Editing an antibody against a mite lipid-recognition protein

The target is an MD-2-related lipid-recognition domain-containing protein from Oppiidae, a family of mites. The binder, an antibody Fv, meets it at a patch of strands and loops where hydrophobic and acidic side chains lie close together.

Target sequence: MYRLMCLAVLVAFVSAKGLPYKDCAHHEVTDFEITGCTTNPCTLHKGSNITVTVEFVANQDSATAELDLIAKIGELELPIPAPDKNACHFMKCPLKKGETHKLVYPATIPAAAPTIEADVTAKLKGEHGDLVCGTVHGDIQD

Starting antibody: VH: EVQLLESGGDLIQPGGSLRLSCAASGVTVSENTMSWVRQAPGKGLEWVSIIYRSGTTYYADSVKGRFTISRDNSKNTLYLQMHSLRAEDTAVYYCARNLGSLGMDVWGKGTTVTVSS VL: DIVMTQSPSFLSASVGDRVTITCRASQGVDFFLAWYQQKPGKAPKLLIQAASKLYSGVPSRFSGSGSGTEFTLTISSLQPEDFATYYCQQSFSSKATFGQGTKVEIK

Predicted starting complex, target first:
């Protein structure tokens, strides 16, 4: 059991580098990955399935974690509706201060999505404030 | 202050080639989405091509396969390479900066291409 | 390609009039629509982005509304400097397209 977990961690370390991002909290994130995305700007394709993986050190005890996504295009800020804002459905809660936690969020880019380019800020909000905050420049292309 | 200045428009025969330049100041071409838009005499605006910050490009069907949008980051310049020019390519060509994907907020003053025998 | 159709193609109006220009998309473009003003011999100027958001420095007499396939530009009280040609443009798809234009003239 633990040996399989060690092998999975080793494979992830060899096959992935953290996606560059701009931190907007206190550097809680220790690894950040999006399927098909190794650079900033990050290009995603309409109709594709992606998985967002965030490893972070919890800065608080929290029974809850709420995902908040905001796109910025020029001076315009638009909330991005997440299909499920309850991040505890994609990681083990409750969170314990000082422990490493891993969020694994699968998503599908709609085939009918616009061709759009934005700075996307993602926050996880706990009971006592932001758990993580990061910004990436990305676009959705054909 | 962001400024765009087109150059390279000329009188040319059908089938000829021409490269338009758009020199930028106050903005970094490689960090912005950029477009070419043309306007034939007495006609409306026609979008021609776009290059996204990511480097992804698209073309209007009327120019696809004949025109190439590119940028030279060392010169902070956007280009439109045009081949197999036709009479219907006669227009004023504008370069523009897209404000994200929500409109073109900075425009050059245009350069004129005339395709005539 | 998404075809943008403006109505009317031409209108005559007096200073102080309320002017309404419509733009229809052949497919839904959500709020990804911009409006431009162009005067003869000059490059276009951005007026409205995201269907309804005034671009910086644009007078408040201009307003935009709509979503999906139908959009409206309104000038609440036409001023002498507003006689120009107006264009809508969708940016929903990768191949941005303009409407054919609406010329607003005196009288």
């Amino acid at each position: 059991m633990y040996r399989l977990m060690c092998l999975a961690v080793l494979v992830a370390f060899v096959s992935a580098k953290g996606l560059p991002y701009k931190d907007c909290a206190h550097h809680e994130v220790t690894d950040f990955e999006i399927t098909g995305c190794t650079t900033n700007p990050c290009t995603l394709h309409k109709g594709s399935n992606i998985t967002v993986t965030v490893e972070f050190v919890a800065n608080q005890d929290s029974a809850t974690a709420e995902l908040d996504l905001i796109a910025k295009i020029g001076e315009l800020e638009l909330p991005i509706p997440a299909p499920d804002k309850n991040a505890c459905h994609f990681m083990k809660c409750p969170l314990k201060k000082g422990e490493t936690h891993k969020l694994v969020y699968p998503a599908t880019i709609p085939a009918a999505a616009p061709t759009i380019e934005a700075d996307v800020t993602a926050k996880l909000k706990g009971e006592h404030g932001d758990l993580v905050c990061g910004t990436v420049h990305g676009d959705i292309q054909d | 202050e962001v400024q765009l200045l087109e150059s390279g428009g000329d009188l040319i025969q059908p089938g000829g080639s021409l490269r338009l330049s758009c020199a930028a100041s106050g903005v970094t071409v490689s960090e912005n989405t950029m477009s070419w838009v043309r306007q034939a005499p007495g006609k409306g605006l026609e979008w021609v091509s776009i290059i996204y910050r990511s480097g992804t490009t698209y073309y209007a069907d009327s120019v696809k396969g004949r025109f190439t949008i590119s940028r030279d980051n060392s010169k902070n310049t956007l280009y439109l390479q045009m081949h197999s020019l036709r009479a219907e390519d006669t227009a004023v060509y504008y370069c523009a900066r897209n404000l994200g994907s929500l409109g073109m907020d900075v425009w050059g003053k245009g350069t004129t291409v005339t395709v005539s025998s | 390609d998404i075809v943008m159709t403006q109505s009317p193609s031409f209108l005559s109006a007096s200073v102080g009039d309320r002017v309404t220009i419509t733009c229809r998309a052949s497919q839904g473009v959500d709020f990804f629509l911009a409006w431009y003003q162009q005067k003869p011999g000059k490059a276009p100027k951005l007026l409205i982005q995201a269907a309804s958001k005034l671009y910086s420095g644009v007078p408040s007499r201009f307003s935009g509304s709509g979503s999906g396939t139908e959009f409206t530009l309104t000038i609440s009280s036409l001023q002498p400097e507003d006689f120009a040609t107006y264009y809508c443009q969708q940016s929903f798809s990768s191949k941005a397209t303009f409407g054919q234009g609406t010329k607003v003239e005196i009288k």

Residues are numbered sequentially along each chain, not by an antibody scheme. All structures and outcomes here come from computation, not experiment.

At the start, the second heavy-chain binding loop, CDR-H2, faces target Glu117, His137, Asp139 and Gln141, while CDR-H3 reaches Ile73 and Gly74. The light chain covers target Leu76, Leu78 and the loop from Pro114 to Ile116. Each step edits the baseline, the best design so far.

Step 1. Are heavy-chain Y58R and S101N, with light-chain F32R and K53M, likely to make the binder stickier toward the target?

Prediction: No, likely far less sticky. In the baseline, heavy-chain Tyr58 hydrogen-bonds to target Gln141 and Asp142, and heavy-chain Ser101 to the Glu117 backbone. Light-chain Phe32 rests on target Pro114 and Ile116, and light-chain Lys53 on Leu76. The variant has no reliable pose. A charge facing hydrophobic Pro114 and Ile116 is one plausible cause.

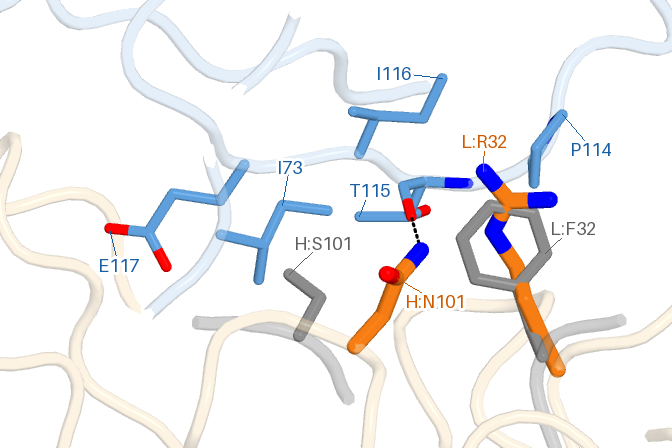
Heavy-chain S101N and light-chain F32R near target Pro114, Ile116 and Glu117, with old side chains gray, new ones orange and target residues blue. Each close-up shows one of several predicted models, with close polar atoms joined by dashes; the text goes by what most predictions agree on, which may be fewer bonds.

Step 2. Would heavy-chain Y52F and Y58D, with light-chain F92Y and S93D, make the binder better?

Prediction: Probably not; it looks much worse. Heavy-chain Tyr52 lies against target Thr115, Glu117 and Gln141. In CDR-L3, Phe92 covers target Pro114 and Ser93 grazes Thr115. The variant cannot be placed with confidence, but the acidic site may repel the new aspartates, especially heavy-chain Asp58 near target Asp142.

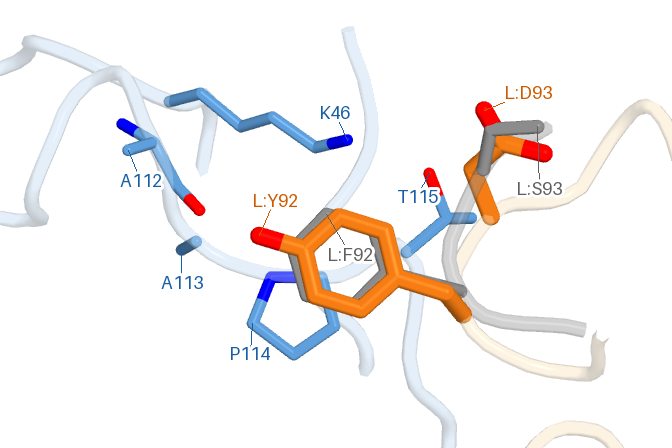
Light-chain F92Y and S93D, overlaid on the baseline pose near target Pro114 and Thr115.

Step 3. Is this binder improved by heavy-chain S54N and L99F?

Prediction: It appears not; modelled binding worsens sharply. Heavy-chain Ser54 hydrogen-bonds to target Asp139, and heavy-chain Leu99 sits against Gly74. Both replacements are larger and might crowd the surface, though there is no dependable structure to check.

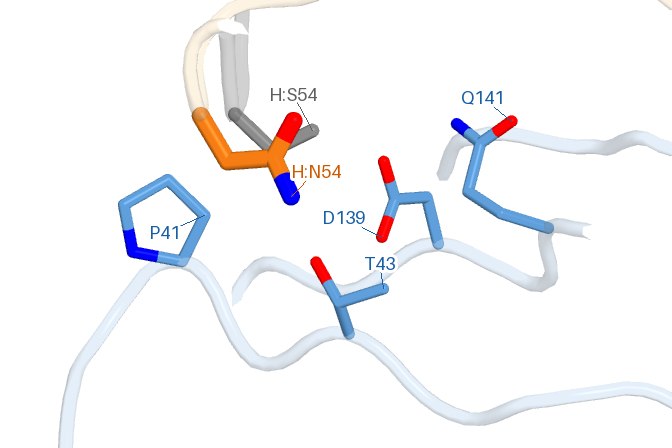
Heavy-chain S54N, overlaid on the baseline pose near target Pro41 and Asp139.

Step 4. Are heavy-chain L99F and light-chain S93E likely to make the binder stickier?

Prediction: No, likely much less sticky. The edits replace the leucine beside target Gly74 and the serine skimming Thr115, and again no clear pose emerges. Suspicion falls on the repeated L99F, but added negative charge could also be responsible.

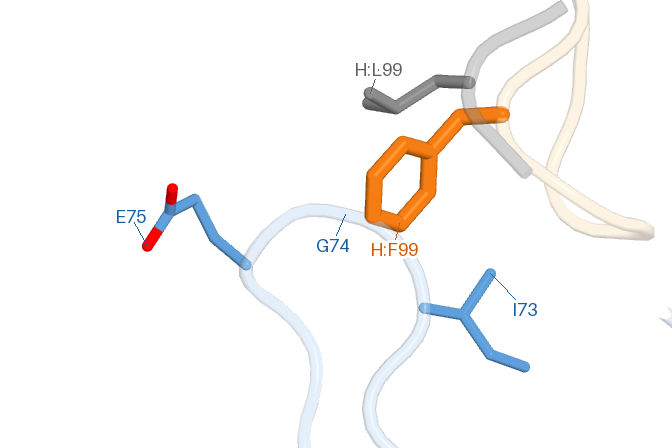
Heavy-chain L99F, overlaid on the baseline pose near target Ile73, Gly74 and Glu75.

Step 5. Would heavy-chain T56Q and light-chain F92V make the binder better?

Prediction: Probably not; it looks worse. Heavy-chain Gln56 touches target Gln141, as threonine does. Light-chain Val92 keeps the contact with target Pro114 and the backbone hydrogen bond to Thr115, while heavy-chain Leu99 slips off Gly74. These small changes explain little, though valine may cover the proline less fully than phenylalanine.

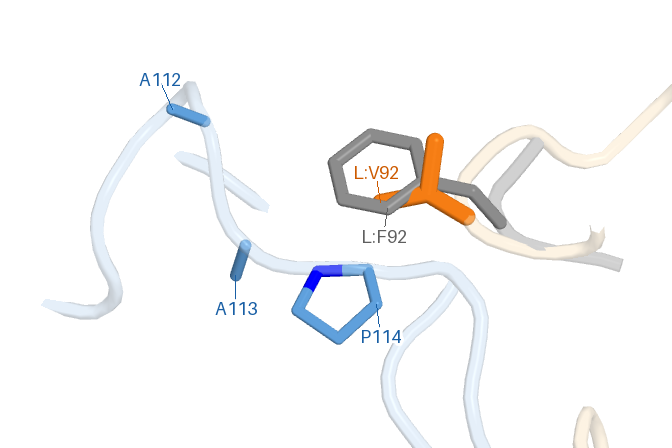
Light-chain F92V beside target Ala112, Ala113 and Pro114.

Step 6. Is this binder improved by heavy-chain R53K and light-chain F92S?

Prediction: It appears not; expected binding worsens. Heavy-chain Lys53 retains the contact with target His137 and adds a backbone hydrogen bond to Glu117. Light-chain Ser92 keeps its backbone bond to target Thr115 but loses Pro114, suggesting that serine is too small here.

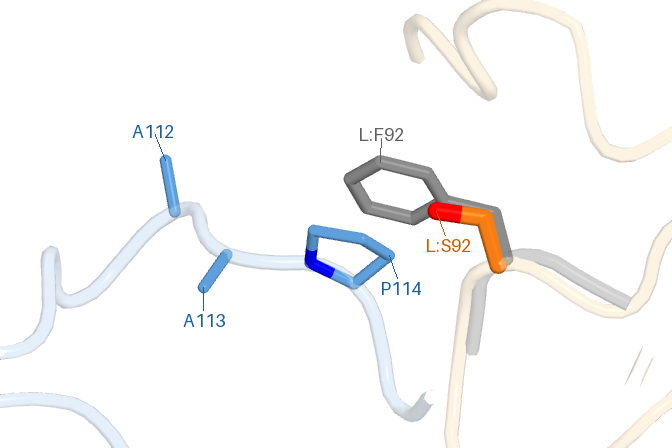
Light-chain F92S beside target Ala112, Ala113 and Pro114.

Step 7. Are heavy-chain Y52N and light-chain K53W likely to make the binder stickier?

Prediction: No, likely far less sticky. Asparagine may be too short to span target Thr115, Glu117 and Gln141 as the tyrosine does, and tryptophan may be too bulky beside Leu76. Without a trustworthy pose, both remain guesses.

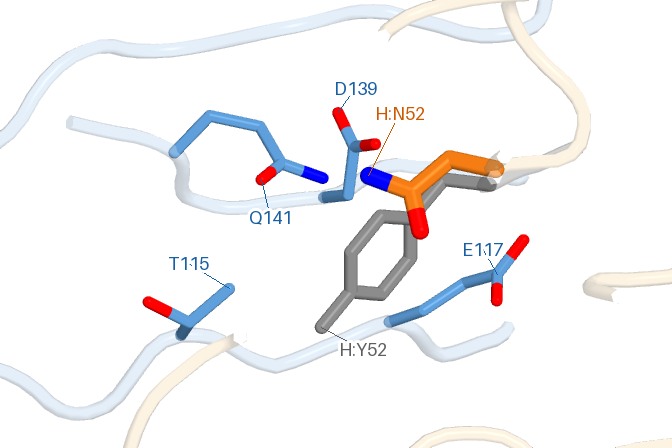
Heavy-chain Y52N, overlaid on the baseline pose near target Thr115, Glu117 and Gln141.

Step 8. Would heavy-chain S54A and light-chain F92R make the binder better?

Prediction: Probably, yes. Light-chain Arg92 preserves the contacts with target Pro114 and Thr115 and adds a hydrogen bond to the Ala112 backbone. Its long stem can plausibly stand in for the ring while its polar tip reaches further. Heavy-chain Ala54 trades serine's bond to target Asp139 for contact with Pro41, and heavy-chain Leu99 leaves Gly74. Either edit could supply the gain, and both enter the baseline.

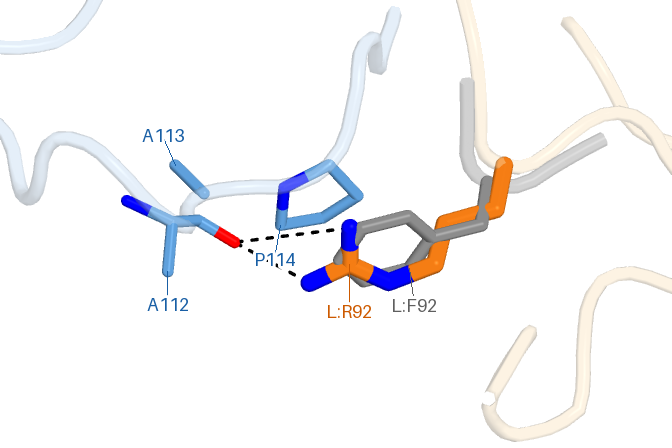
Light-chain F92R beside target Ala112, Ala113 and Pro114.

Step 9. Is this binder improved by heavy-chain Y52R, R53Y, L99N and G100Y?

Prediction: It appears so. In CDR-H2, Tyr52 simply leans on target Thr115 and Gln141. Its replacement, Arg52, forms a salt bridge with target Asp139, hydrogen-bonds to the Thr115 and Ile140 backbones, and lies along Ile116 and Glu117. Heavy-chain Tyr53 keeps target His137 and adds Pro41.

In CDR-H3, Leu99 and Gly100 hardly reach the target. Now heavy-chain Asn99 hydrogen-bonds to target Glu75, and heavy-chain Tyr100 spreads over target Ile73, Gly74, Glu117, Ala118 and His137 while bonding to Asp119. Heavy-chain Thr56 gains bonds to target Asp139 and Gln141, although heavy-chain Tyr58 loses its bond to Gln141 and light-chain Ser94 its bond to Thr115. Pairing a charge and filling a gap probably outweigh those losses. All four edits join the baseline.

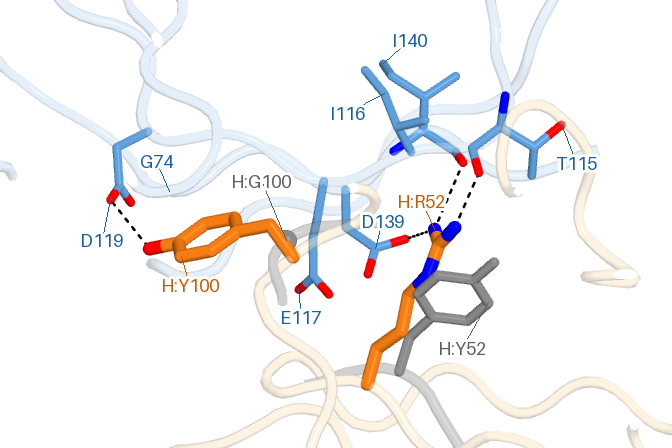
Heavy-chain Y52R and G100Y among target Thr115, Glu117, Asp119 and Asp139.

Step 10. Are heavy-chain R52I and Y100M likely to make the binder stickier?

Prediction: No, likely much less sticky. Heavy-chain Ile52 touches only target Gln141, losing the salt bridge and backbone bonds. Heavy-chain Met100 still meets target Ile73, Glu117 and His137 but makes no bond to Asp119. Heavy-chain Thr56 also loses its hydrogen bonds, while Tyr53 in the same loop gains one to target Asp139. Hydrophobic bulk alone seems a poor match for these acidic strands.

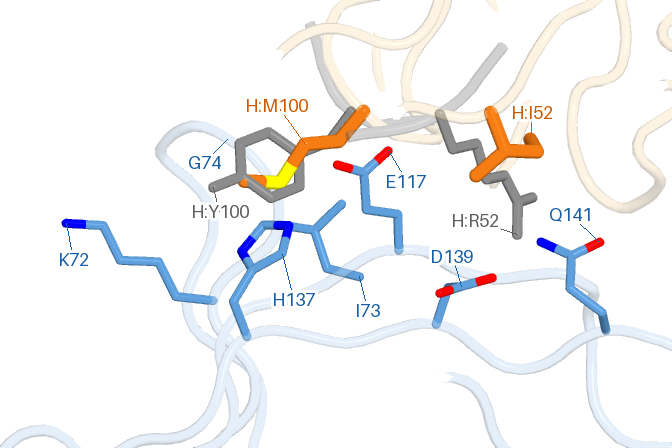
Heavy-chain R52I and Y100M among target Ile73, Glu117, His137 and Gln141.

Step 11. Would light-chain F32I and K53F make the binder better?

Prediction: Probably not; it looks worse. In CDR-L1, Phe32 spans target Ile73, Pro114 and Ile116, whereas Ile32 reaches only Pro114. In CDR-L2, Phe53 settles against target Glu75 and Leu76, where lysine merely brushes Glu75, but this apparently does not compensate. Heavy-chain Arg52 also lets go of target Glu117 and Ile140, and heavy-chain Thr56 of Asp139.

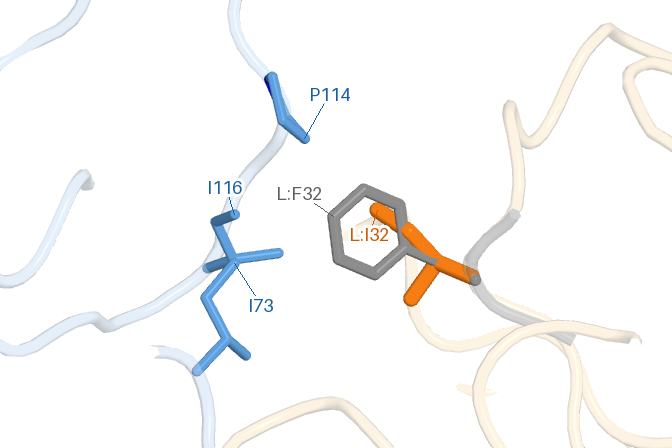
Light-chain F32I beside target Ile73, Pro114 and Ile116.

Step 12. Is this binder improved by light-chain K53R and A96P?

Prediction: It appears not; computed binding is about the same, so the baseline stays. Light-chain Arg53, like lysine, only skims the target near Glu75, and neither residue at light-chain 96 makes lasting contact. Heavy-chain Leu102 picks up target Gly74. The heavy-chain losses of step 11 recur without evident cost, which hints that the missing Phe32 ring matters more in that step.

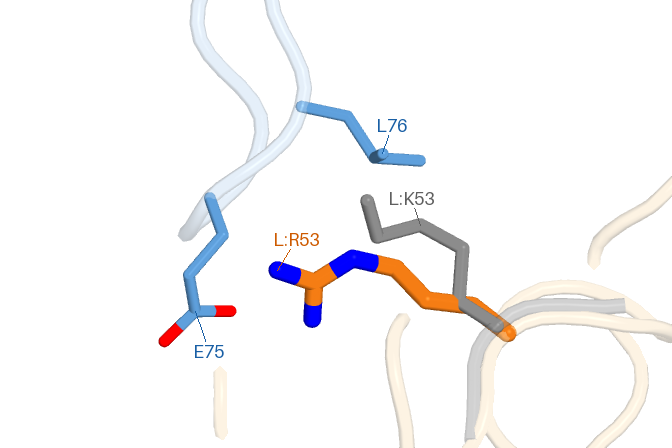
Light-chain K53R beside target Glu75 and Leu76.

Step 13. Are heavy-chain S101Y and light-chain F31Y, K53Q and S93T likely to make the binder stickier?

Prediction: No, likely far less sticky. In the baseline, heavy-chain Ser101 sits against target Ile116 and light-chain Phe31 against Leu76 and Leu78, while the other two positions are marginal. The variant finds no convincing pose. Tyrosine may not fit in the serine's space, or a hydroxyl may be unwelcome beside the leucines.

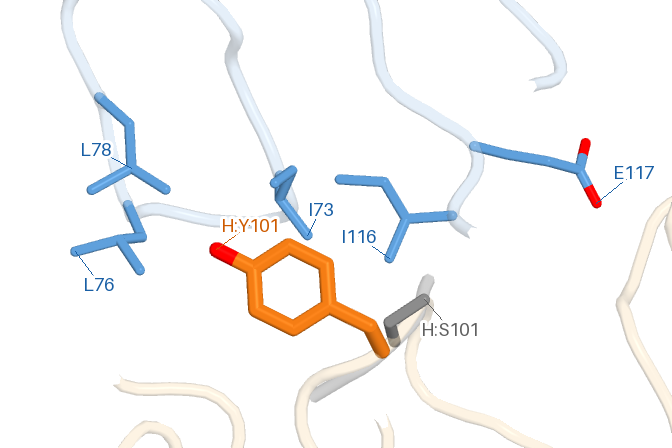
Heavy-chain S101Y, overlaid on the baseline pose near target Ile73, Ile116 and Glu117.

Step 14. Would heavy-chain Y58W and L102Y make the binder better?

Prediction: Probably not; it looks much worse. Heavy-chain Tyr58 touches target Thr115 and bonds to the Asp142 backbone, while heavy-chain Leu102 nestles against Ile73 and Leu76. Larger side chains could disrupt either fit, but the variant's placement is too uncertain to tell.

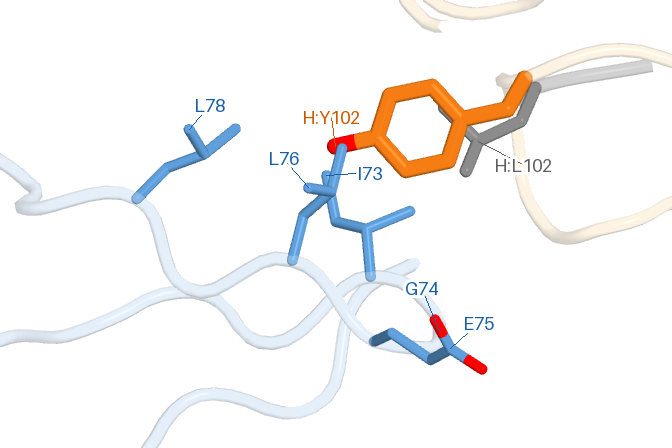
Heavy-chain L102Y, overlaid on the baseline pose near target Ile73 and Leu76.

Step 15. Is this binder improved by heavy-chain Y58M and L102R?

Prediction: It appears not; modelled binding worsens greatly. Methionine lacks tyrosine's hydroxyl for bonding to target Asp142, and arginine brings a charge to hydrophobic Ile73 and Leu76. No reliable pose emerges to separate these explanations.

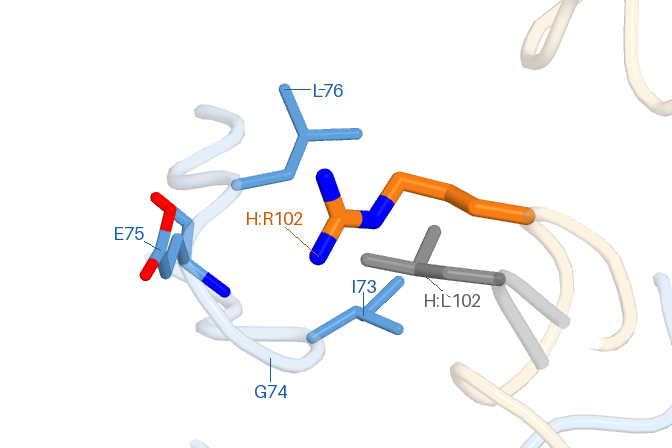
Heavy-chain L102R, overlaid on the baseline pose near target Ile73, Glu75 and Leu76.

The best design is the baseline from step 9, predicted to be far better than the start. It carries heavy-chain Y52R, R53Y, S54A, L99N and G100Y plus light-chain F92R, and its interface is modelled with confidence.

Final antibody: VH: EVQLLESGGDLIQPGGSLRLSCAASGVTVSENTMSWVRQAPGKGLEWVSIIRYAGTTYYADSVKGRFTISRDNSKNTLYLQMHSLRAEDTAVYYCARNNYSLGMDVWGKGTTVTVSS VL: DIVMTQSPSFLSASVGDRVTITCRASQGVDFFLAWYQQKPGKAPKLLIQAASKLYSGVPSRFSGSGSGTEFTLTISSLQPEDFATYYCQQSRSSKATFGQGTKVEIK

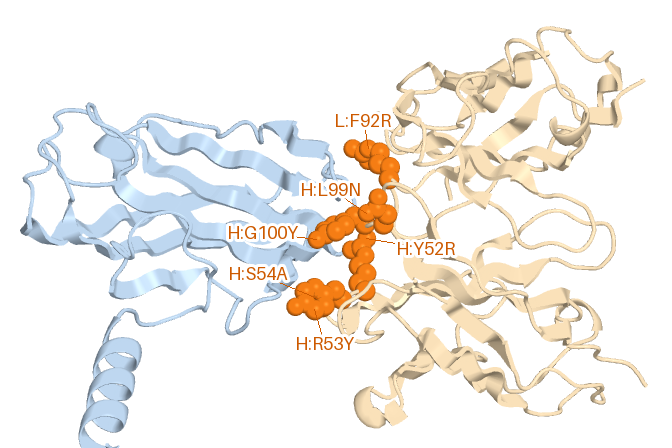
The final complex, with the target pale blue, the binder pale orange and side chains that differ from the start as orange spheres.

Against this target, the predictions favor long side chains that both cover surface and donate hydrogen bonds: heavy-chain Arg52 at target Asp139, heavy-chain Tyr100 at Asp119, and light-chain Arg92 across Pro114 to Ala112. Heavy-chain Tyr53 and Ala54 add contact with target Pro41, and heavy-chain Asn99 offers Glu75 a polar partner. These edits arrive in groups, so their individual shares are unknown.

The predictions also favor keeping heavy-chain Leu102 and light-chain Phe31 and Phe32 on the target's hydrophobic patch, along with heavy-chain Tyr58 and the small Ser101. They argue, tentatively, against adding acidic residues, putting charge or extra bulk on that patch, shrinking light-chain 32 or 92, and making heavy-chain 52 and 100 purely hydrophobic.